# Side-chain recognition between a nanobody and a DUF4160 protein

The target was a DUF4160 domain-containing protein from Gammaproteobacteria.

Target sequence: MPEIDAFLGLSFCLYFFDNKQHKLPHLHVKYGSYELIIAIETGENLEGYLPNKQRKRAEDYIAQHKPQLMLMWQKAVRGENPGKLGDMGGVC

Starting nanobody, numbered sequentially along the chain: DVQLVESGGGSVQAGGSLRLSCAASGRTYGPTINAWFRQAPGKEREFVVAIVSSSGSTSYADSVKGRFTISVDNAKDTVYLQMNSLKPEDTAVYYCAALYFDERTLLAENYWGLGTQVTVSS

The predicted pose of the binder on its target:
Amino acid sequence: MPEIDAFLGLSFCLYFFDNKQHKLPHLHVKYGSYELIIAIETGENLEGYLPNKQRKRAEDYIAQHKPQLMLMWQKAVRGENPGKLGDMGGVC
Amino acid sequence: DVQLVESGGGSVQAGGSLRLSCAASGRTYGPTINAWFRQAPGKEREFVVAIVSSSGSTSYADSVKGRFTISVDNAKDTVYLQMNSLKPEDTAVYYCAALYFDERTLLAENYWGLGTQVTVSS
Repeated sequence: MPEIDAFLGLSFCLYFFDNKQHKLPHLHVKYGSYELIIAIETGENLEGYLPNKQRKRAEDYIAQHKPQLMLMWQKAVRGENPGKLGDMGGVC
Repeated sequence: DVQLVESGGGSVQAGGSLRLSCAASGRTYGPTINAWFRQAPGKEREFVVAIVSSSGSTSYADSVKGRFTISVDNAKDTVYLQMNSLKPEDTAVYYCAALYFDERTLLAENYWGLGTQVTVSS
């Protein structure tokens, strides 16, 4: 994927010590002051909000990388190093 | 289902030490990951330290490295945080957290204690 999505300020974070219980594999997607918690397998909005364009891009990114994101999440909850995905931004 | 109860908080002068405890109950097996977080007034909750049950691997926030030590007593289902060389900026409510990962369902559950106050005066 080209670096253009990185210029839009999206950050994809694996974070499992949530204040609320989210049992499903999930990501925190940040854009400015907005944050969306989204299920990796279904793309379902679990909590929060992103503007429509950024939400669509986050959903497309997750769908494109689903197997790798699932593996990274499983490594993270096992306490292992989840690694990095290439060109979409950092893992927080 | 799981309850985490912190204790050992209090007031201490800068340079002092405190030992926090977090007792877990409600399950017959330990969590996958134990962690401590803290929250100072008006600030976001921040990560302090975690320990992975299977490997004993630890990860510390840079601000506490060399001063804080996490340990686990599996027989008592209790996690400890030894805090040495305390500074006023360590003043916060300290929260114990535990993550339980179920390999059969691939679901993860986290639990939080209610917190214990630590106050470090100059």

All structures and outcomes here were predicted by computation, and none was measured.

## 1. p.Leu99Ile

The edit p.Leu99Ile was a predicted loss for binding relative to the starting design, which remained the baseline. Leu99, in the binder's CDR3, lay against target Phe16, Phe17 and Val77. Isoleucine kept the phenylalanines but missed Val77, and binder Asn110 lost its packing against Phe17. Since the two side chains are isomers, the position of the branch probably mattered.

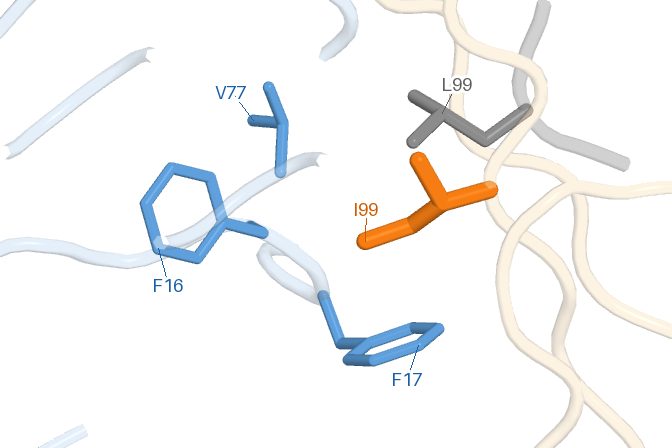
The p.Leu99Ile edit beside Phe16, Phe17 and Val77, with the old side chain gray, the new one orange and target residues blue. Only one of the repeated predictions is pictured each time, with dashes for its possible hydrogen bonds; the discussion ignores those that don't recur across predictions.

## 2. p.Leu99Ser

Given p.Leu99Ser, the design was expected to fall far short of the baseline in binding. No reliable complex emerged. Small, polar serine presumably could not cover the nonpolar surface of target Phe16, Phe17 and Val77 as leucine had.

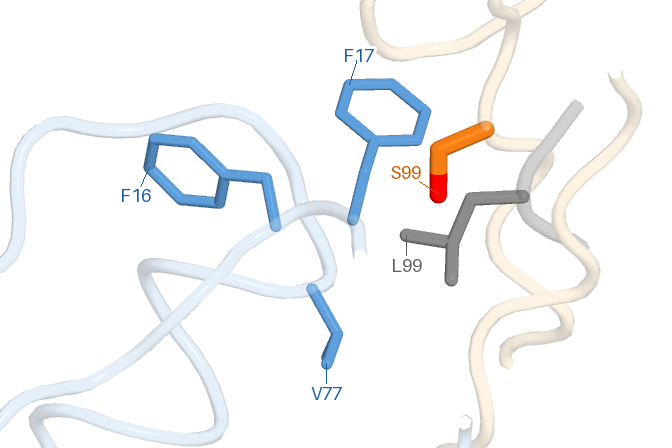
The p.Leu99Ser edit with target Phe16, Phe17 and Val77.

## 3. p.Asn110Arg

Modeling suggested that, upon p.Asn110Arg, the binder lost affinity. Asn110 in CDR3 had hydrogen-bonded to the target's Phe16 backbone and to Gln21, while resting against Phe17. Arginine kept the Phe16 bond and reached the His22 backbone, but gave up Phe17 and Gln21. A compact amide apparently suited this loop better than a long, charged chain.

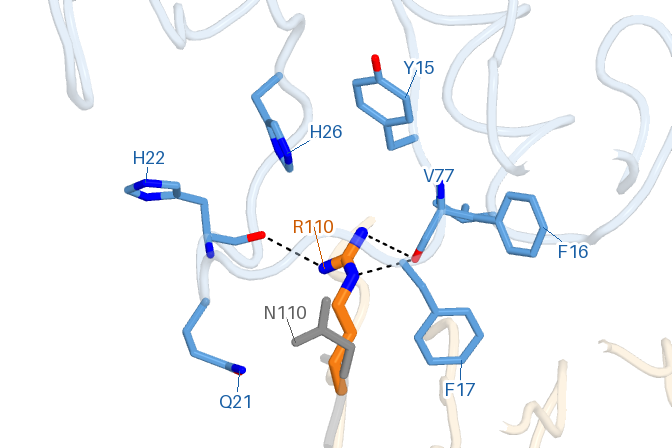
The p.Asn110Arg edit with target residues including Phe16, Phe17, Gln21 and His22.

## 4. p.Leu99Gly

For p.Leu99Gly, the prediction was a much worse binder, with no dependable placement on the target. Glycine removed the side chain that had joined target Phe16, Phe17 and Val77, probably leaving a gap and loosening CDR3.

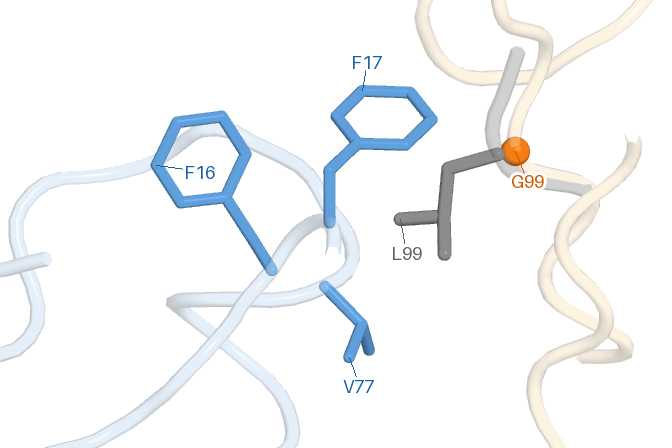
The p.Leu99Gly edit with target Phe16, Phe17 and Val77.

## 5. p.Thr32Phe

The edit p.Thr32Phe amounted to a large loss for predicted binding. Thr32 in CDR1 had sat against target Arg78. Aromatic rings can stack with arginine, but no convincing complex formed here, perhaps because the ring needed more room than the site offered.

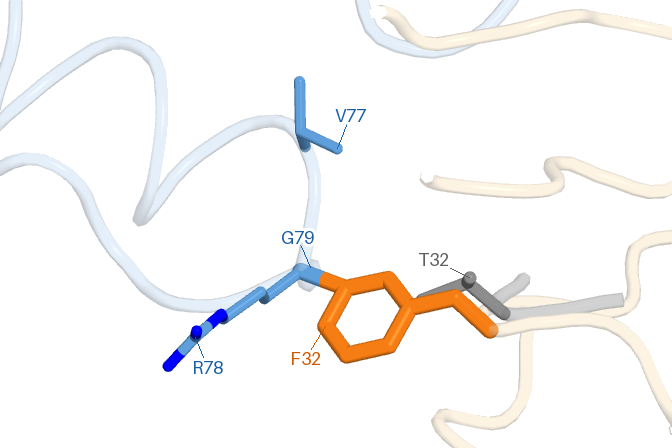
The p.Thr32Phe edit with target Val77, Arg78 and Gly79.

## 6. p.Val52Ile/p.Leu99Lys/p.Glu103Arg

With p.Val52Ile/p.Leu99Lys/p.Glu103Arg, the design was expected to bind far less well than the baseline, and its placement was uncertain. Isoleucine enlarged the CDR2 residue touching target Gly79, and lysine brought charge to leucine's nonpolar site. In CDR3, arginine replaced the salt-bridge partner of target Arg78 with a like charge. Either charge edit could have been costly, but their effects were not separated.

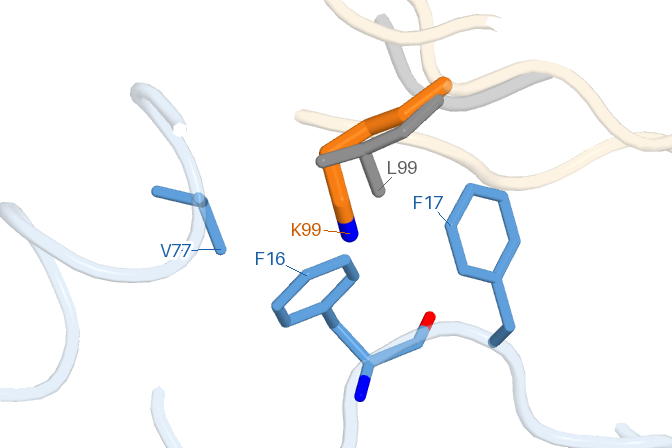
The p.Leu99Lys edit, laid onto the baseline pose, with target Phe16, Phe17 and Val77.

## 7. p.Ile33Leu/p.Phe101Asn/p.Asn110His

Modeling indicated that, upon p.Ile33Leu/p.Phe101Asn/p.Asn110His, affinity dropped sharply, and it yielded no trustworthy complex. Ile33 in CDR1 had met target Phe16 and Phe17, while Phe101 in CDR3 had covered Trp73, Val77 and Arg78 on the target's helix. Losing that ring was a plausible cause, although reshaping residue 33 or disturbing Asn110's hydrogen bonds may also have contributed.

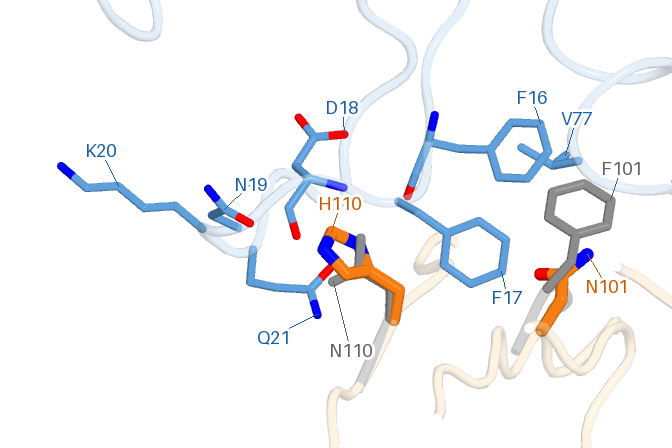
The p.Phe101Asn/p.Asn110His edits, laid onto the baseline pose, with target residues including Phe16, Phe17, Gln21 and Val77.

## 8. p.Ile33Val/p.Leu99Phe/p.Glu109Asp

The combination p.Ile33Val/p.Leu99Phe/p.Glu109Asp gave a much worse binder in prediction, without a settled pose. Beside the target's phenylalanines, residue 33 shrank and residue 99 grew. Aspartate shortened the CDR3 side chain that had formed a salt bridge with target Lys23. Conserving hydrophobicity and charge was apparently insufficient, though no single edit could be blamed.

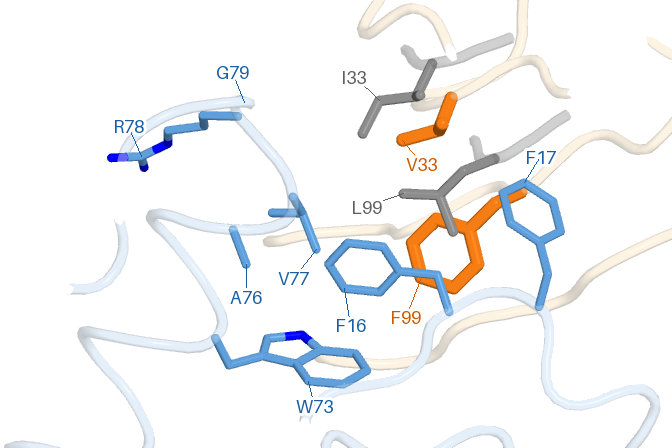
The p.Ile33Val/p.Leu99Phe edits with target residues including Phe16, Phe17, Trp73 and Val77.

## 9. p.Phe101Tyr/p.Glu103Ser/p.Asn110Thr

Together, p.Phe101Tyr/p.Glu103Ser/p.Asn110Thr were a loss for computed binding. Tyrosine preserved the ring's contacts with target Trp73, Val77 and Arg78. Serine gave up the Arg78 salt bridge and found no lasting partner, while threonine touched target Phe16 and Phe17 without asparagine's hydrogen bonds. The missing polar interactions offered the likeliest explanation.

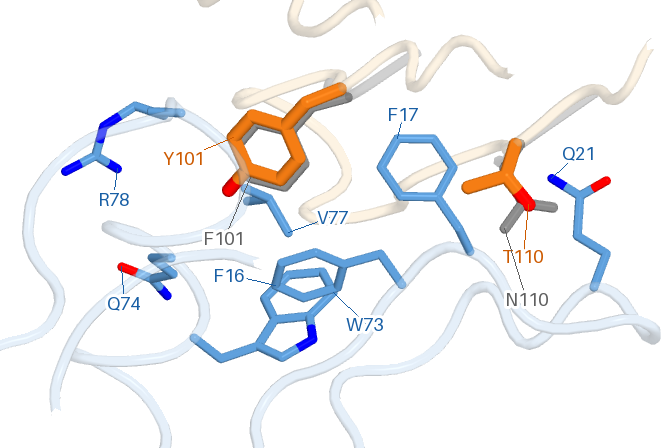
The p.Phe101Tyr/p.Asn110Thr edits with target residues including Phe16, Phe17, Trp73, Val77 and Arg78.

## 10. p.Ala108Glu

Given p.Ala108Glu, binding was expected to fall well below that of the baseline, and no credible complex was found. Ala108 in CDR3 had nestled against target Trp73 and Val77, its backbone hydrogen-bonded to that of Lys23. Glutamate probably crowded this nonpolar site and forced a charge into it.

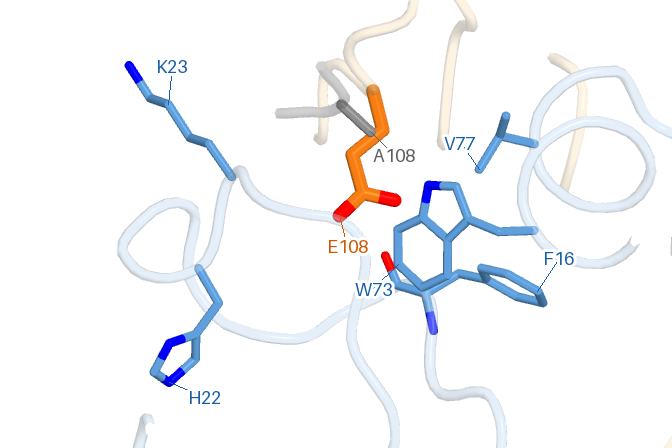
The p.Ala108Glu edit with target residues including Lys23, Trp73 and Val77.

## 11. p.Val52Phe

Modeling suggested that, upon p.Val52Phe, the binder gained affinity, and this design became the baseline. Valine had touched only target Gly79, whereas phenylalanine also reached Ala76. These small residues plausibly left room for a broad ring at the end of the helix.

Other contacts shifted too. Binder Thr32 now lay against target Val77 and hydrogen-bonded to its backbone, and binder Ser54 formed a main-chain hydrogen bond with target Gly79. These gains seemingly outweighed the loss of the bond from framework Trp112 to the target's Asp18 backbone.

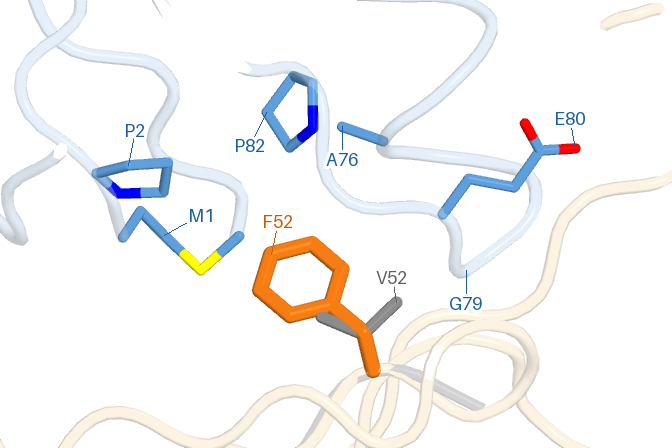
The p.Val52Phe edit, with the old binder laid onto the new pose, and target residues including Ala76 and Gly79.

## 12. p.Ala35Val

For p.Ala35Val, the forecast was a much worse binder than the Phe52 baseline, with no reliable pose. Ala35 in CDR1 touched target Phe17, which was also surrounded by binder Ile33, Phe37, Ala97, Leu99 and Trp112. Valine's added methyl groups probably took up space that the target's ring needed.

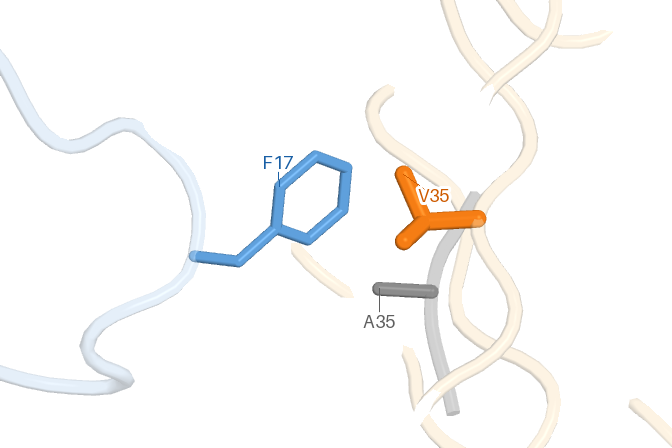
The p.Ala35Val edit with target Phe17.

## 13. p.Ile33Phe/p.Phe52Tyr/p.Leu99Val

The edits p.Ile33Phe/p.Phe52Tyr/p.Leu99Val were a heavy loss for predicted binding and left the complex unresolved. Tyrosine added a hydroxyl to the ring by target Ala76 and Gly79. The other edits enlarged residue 33 and shortened residue 99, possibly spoiling the fit around target Phe16 and Phe17. Their individual shares were unknown.

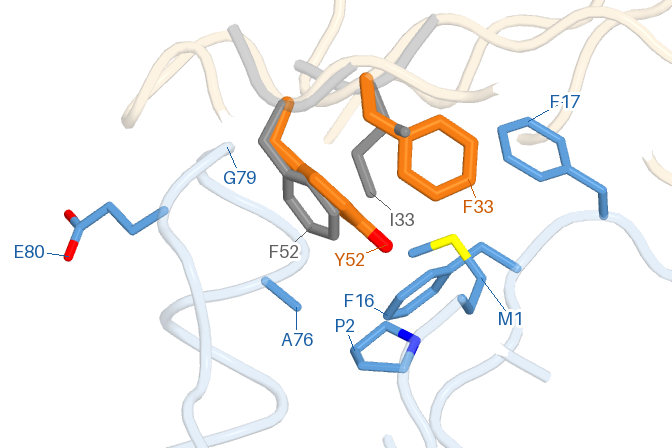
The p.Ile33Phe/p.Phe52Tyr edits, laid onto the baseline pose, with target residues including Phe16, Phe17, Ala76 and Gly79.

## 14. p.Phe52His

With p.Phe52His, the design was expected to fall short of the baseline in binding. Histidine hydrogen-bonded to the target's Ala76 backbone and lay against Arg78 and Gly79. Binder Ser54 traded its Gly79 bond for one to the Arg78 backbone, and binder Leu106 reached target Gln74. However, binder Thr32 lost its Val77 bond and Arg78 contact. The smaller, more polar ring seemed to support a less favorable arrangement.

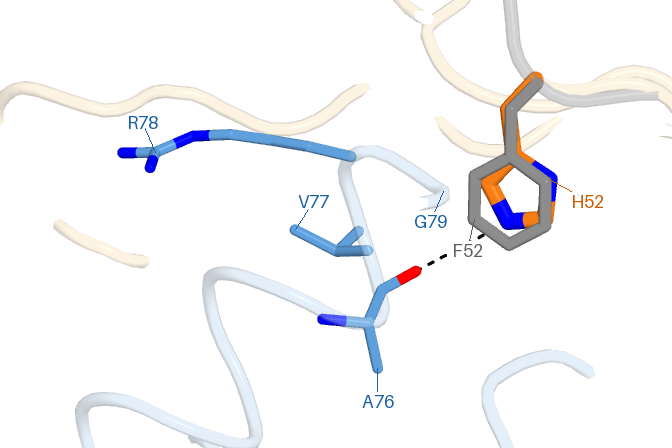
The p.Phe52His edit, with the old binder laid onto the new pose, and target Ala76, Val77, Arg78 and Gly79.

## 15. p.Thr32Asn/p.Ser55Val/p.Ala98Gly

Modeling indicated that, upon p.Thr32Asn/p.Ser55Val/p.Ala98Gly, the binder lost much of its affinity. Asparagine only grazed target Val77, Arg78 and Gly79, without threonine's hydrogen bond. Ser55 in CDR2 had bonded backbone to backbone with target Gly79 and touched Glu80, whereas valine merely brushed Gly79. Residue 98 in CDR3 stayed marginal to target Phe17.

New contacts, from binder Phe47 to target Gly89 and from binder Phe52 and Ser59 to target Leu85, apparently could not offset the looser hold around the helix end.

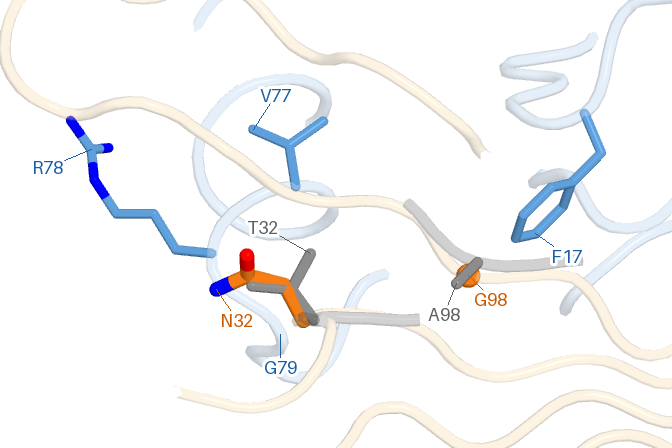
The p.Thr32Asn/p.Ala98Gly edits with target Phe17, Val77, Arg78 and Gly79.

## 16. p.Phe52Tyr/p.Ser54Gln/p.Leu107Met

The combination p.Phe52Tyr/p.Ser54Gln/p.Leu107Met gave a better binder in prediction and became the baseline. Tyrosine still covered target Ala76 and Gly79. Glutamine kept the main-chain bond to Gly79 and the packing with Gly79 and Glu80. Methionine, in CDR3, lay against target Lys23 and Leu24 as leucine had.

These unchanged contacts did not explain the gain, and no edit could be credited alone. The acceptance of Tyr52 here did suggest that design 13 had suffered mainly at position 33 or 99.

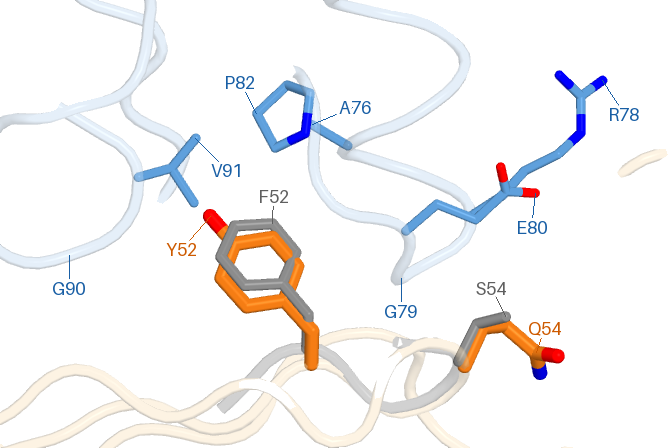
The p.Phe52Tyr/p.Ser54Gln edits with target residues including Ala76, Gly79 and Glu80.

## 17. p.Ile33Ser/p.Gln54Tyr/p.Glu109Gln

The edits p.Ile33Ser/p.Gln54Tyr/p.Glu109Gln were a large loss for modeled binding, with no dependable complex, so the baseline stood. Serine withdrew nonpolar surface from target Phe16 and Phe17, tyrosine put a rigid ring by Gly79 and Glu80, and glutamine removed the charge that had paired with Lys23. Any of these could have contributed.

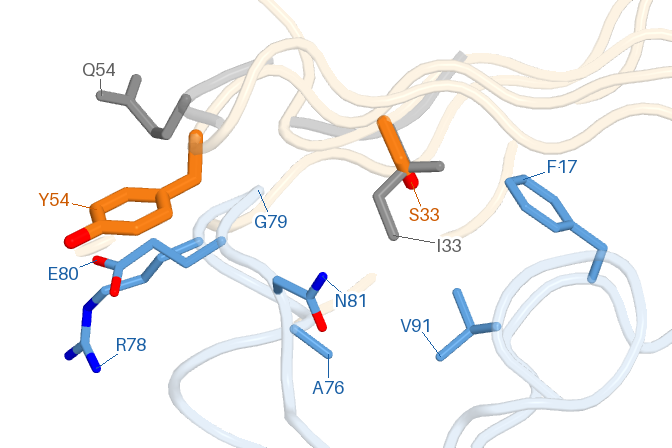
The p.Ile33Ser/p.Gln54Tyr edits, laid onto the baseline pose, with target residues including Phe17, Gly79 and Glu80.

## The resulting design and the target's preferences

The best was design 16, which carried p.Val52Tyr/p.Ser54Gln/p.Leu107Met relative to the start. It was predicted to bind far better than the starting nanobody, with moderate confidence in its interface.

Final sequence: DVQLVESGGGSVQAGGSLRLSCAASGRTYGPTINAWFRQAPGKEREFVVAIYSQSGSTSYADSVKGRFTISVDNAKDTVYLQMNSLKPEDTAVYYCAALYFDERTLMAENYWGLGTQVTVSS

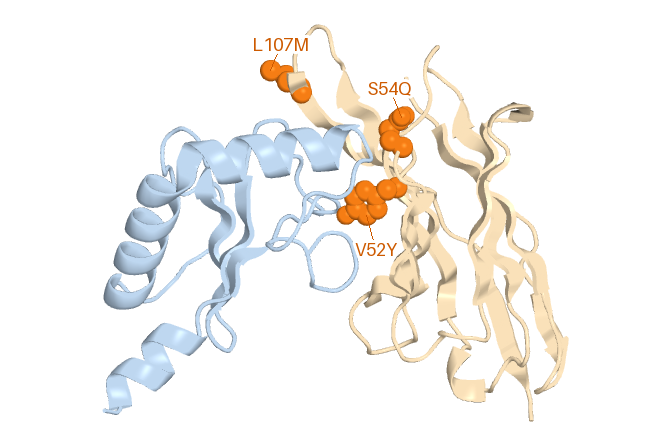
The final complex, with the target pale blue, the binder pale orange and side chains that differ from the start as orange spheres.

The predictions favored a closely fitted nonpolar pocket around target Phe16 and Phe17, built from binder Ile33, Ala35, Phe37, Ala97, Leu99 and Trp112. Leucine was preferred at 99, where it also reached target Val77. Against the target's helix, the favored designs kept a ring at 101, alanine at 108 and threonine at 32.

They also retained Asn110 for hydrogen bonds to the target's Phe16–Gln21 loop, and Arg45 for one to Asn19. Binder Glu103 and Glu109 faced target Arg78 and Lys23, although neither acid was tested alone.

The clearest room for predicted improvement lay at binder position 52, where phenylalanine or tyrosine covered target Ala76 and Gly79 while binder residues 54 and 55 held the Gly79 backbone. Gln54 and Met107 were favored as a set with Tyr52. The predictions argued against added bulk at 32 or 35, a large charged residue at 108, arginine at 110, histidine in place of phenylalanine at 52, and shrinking or rebranching Leu99.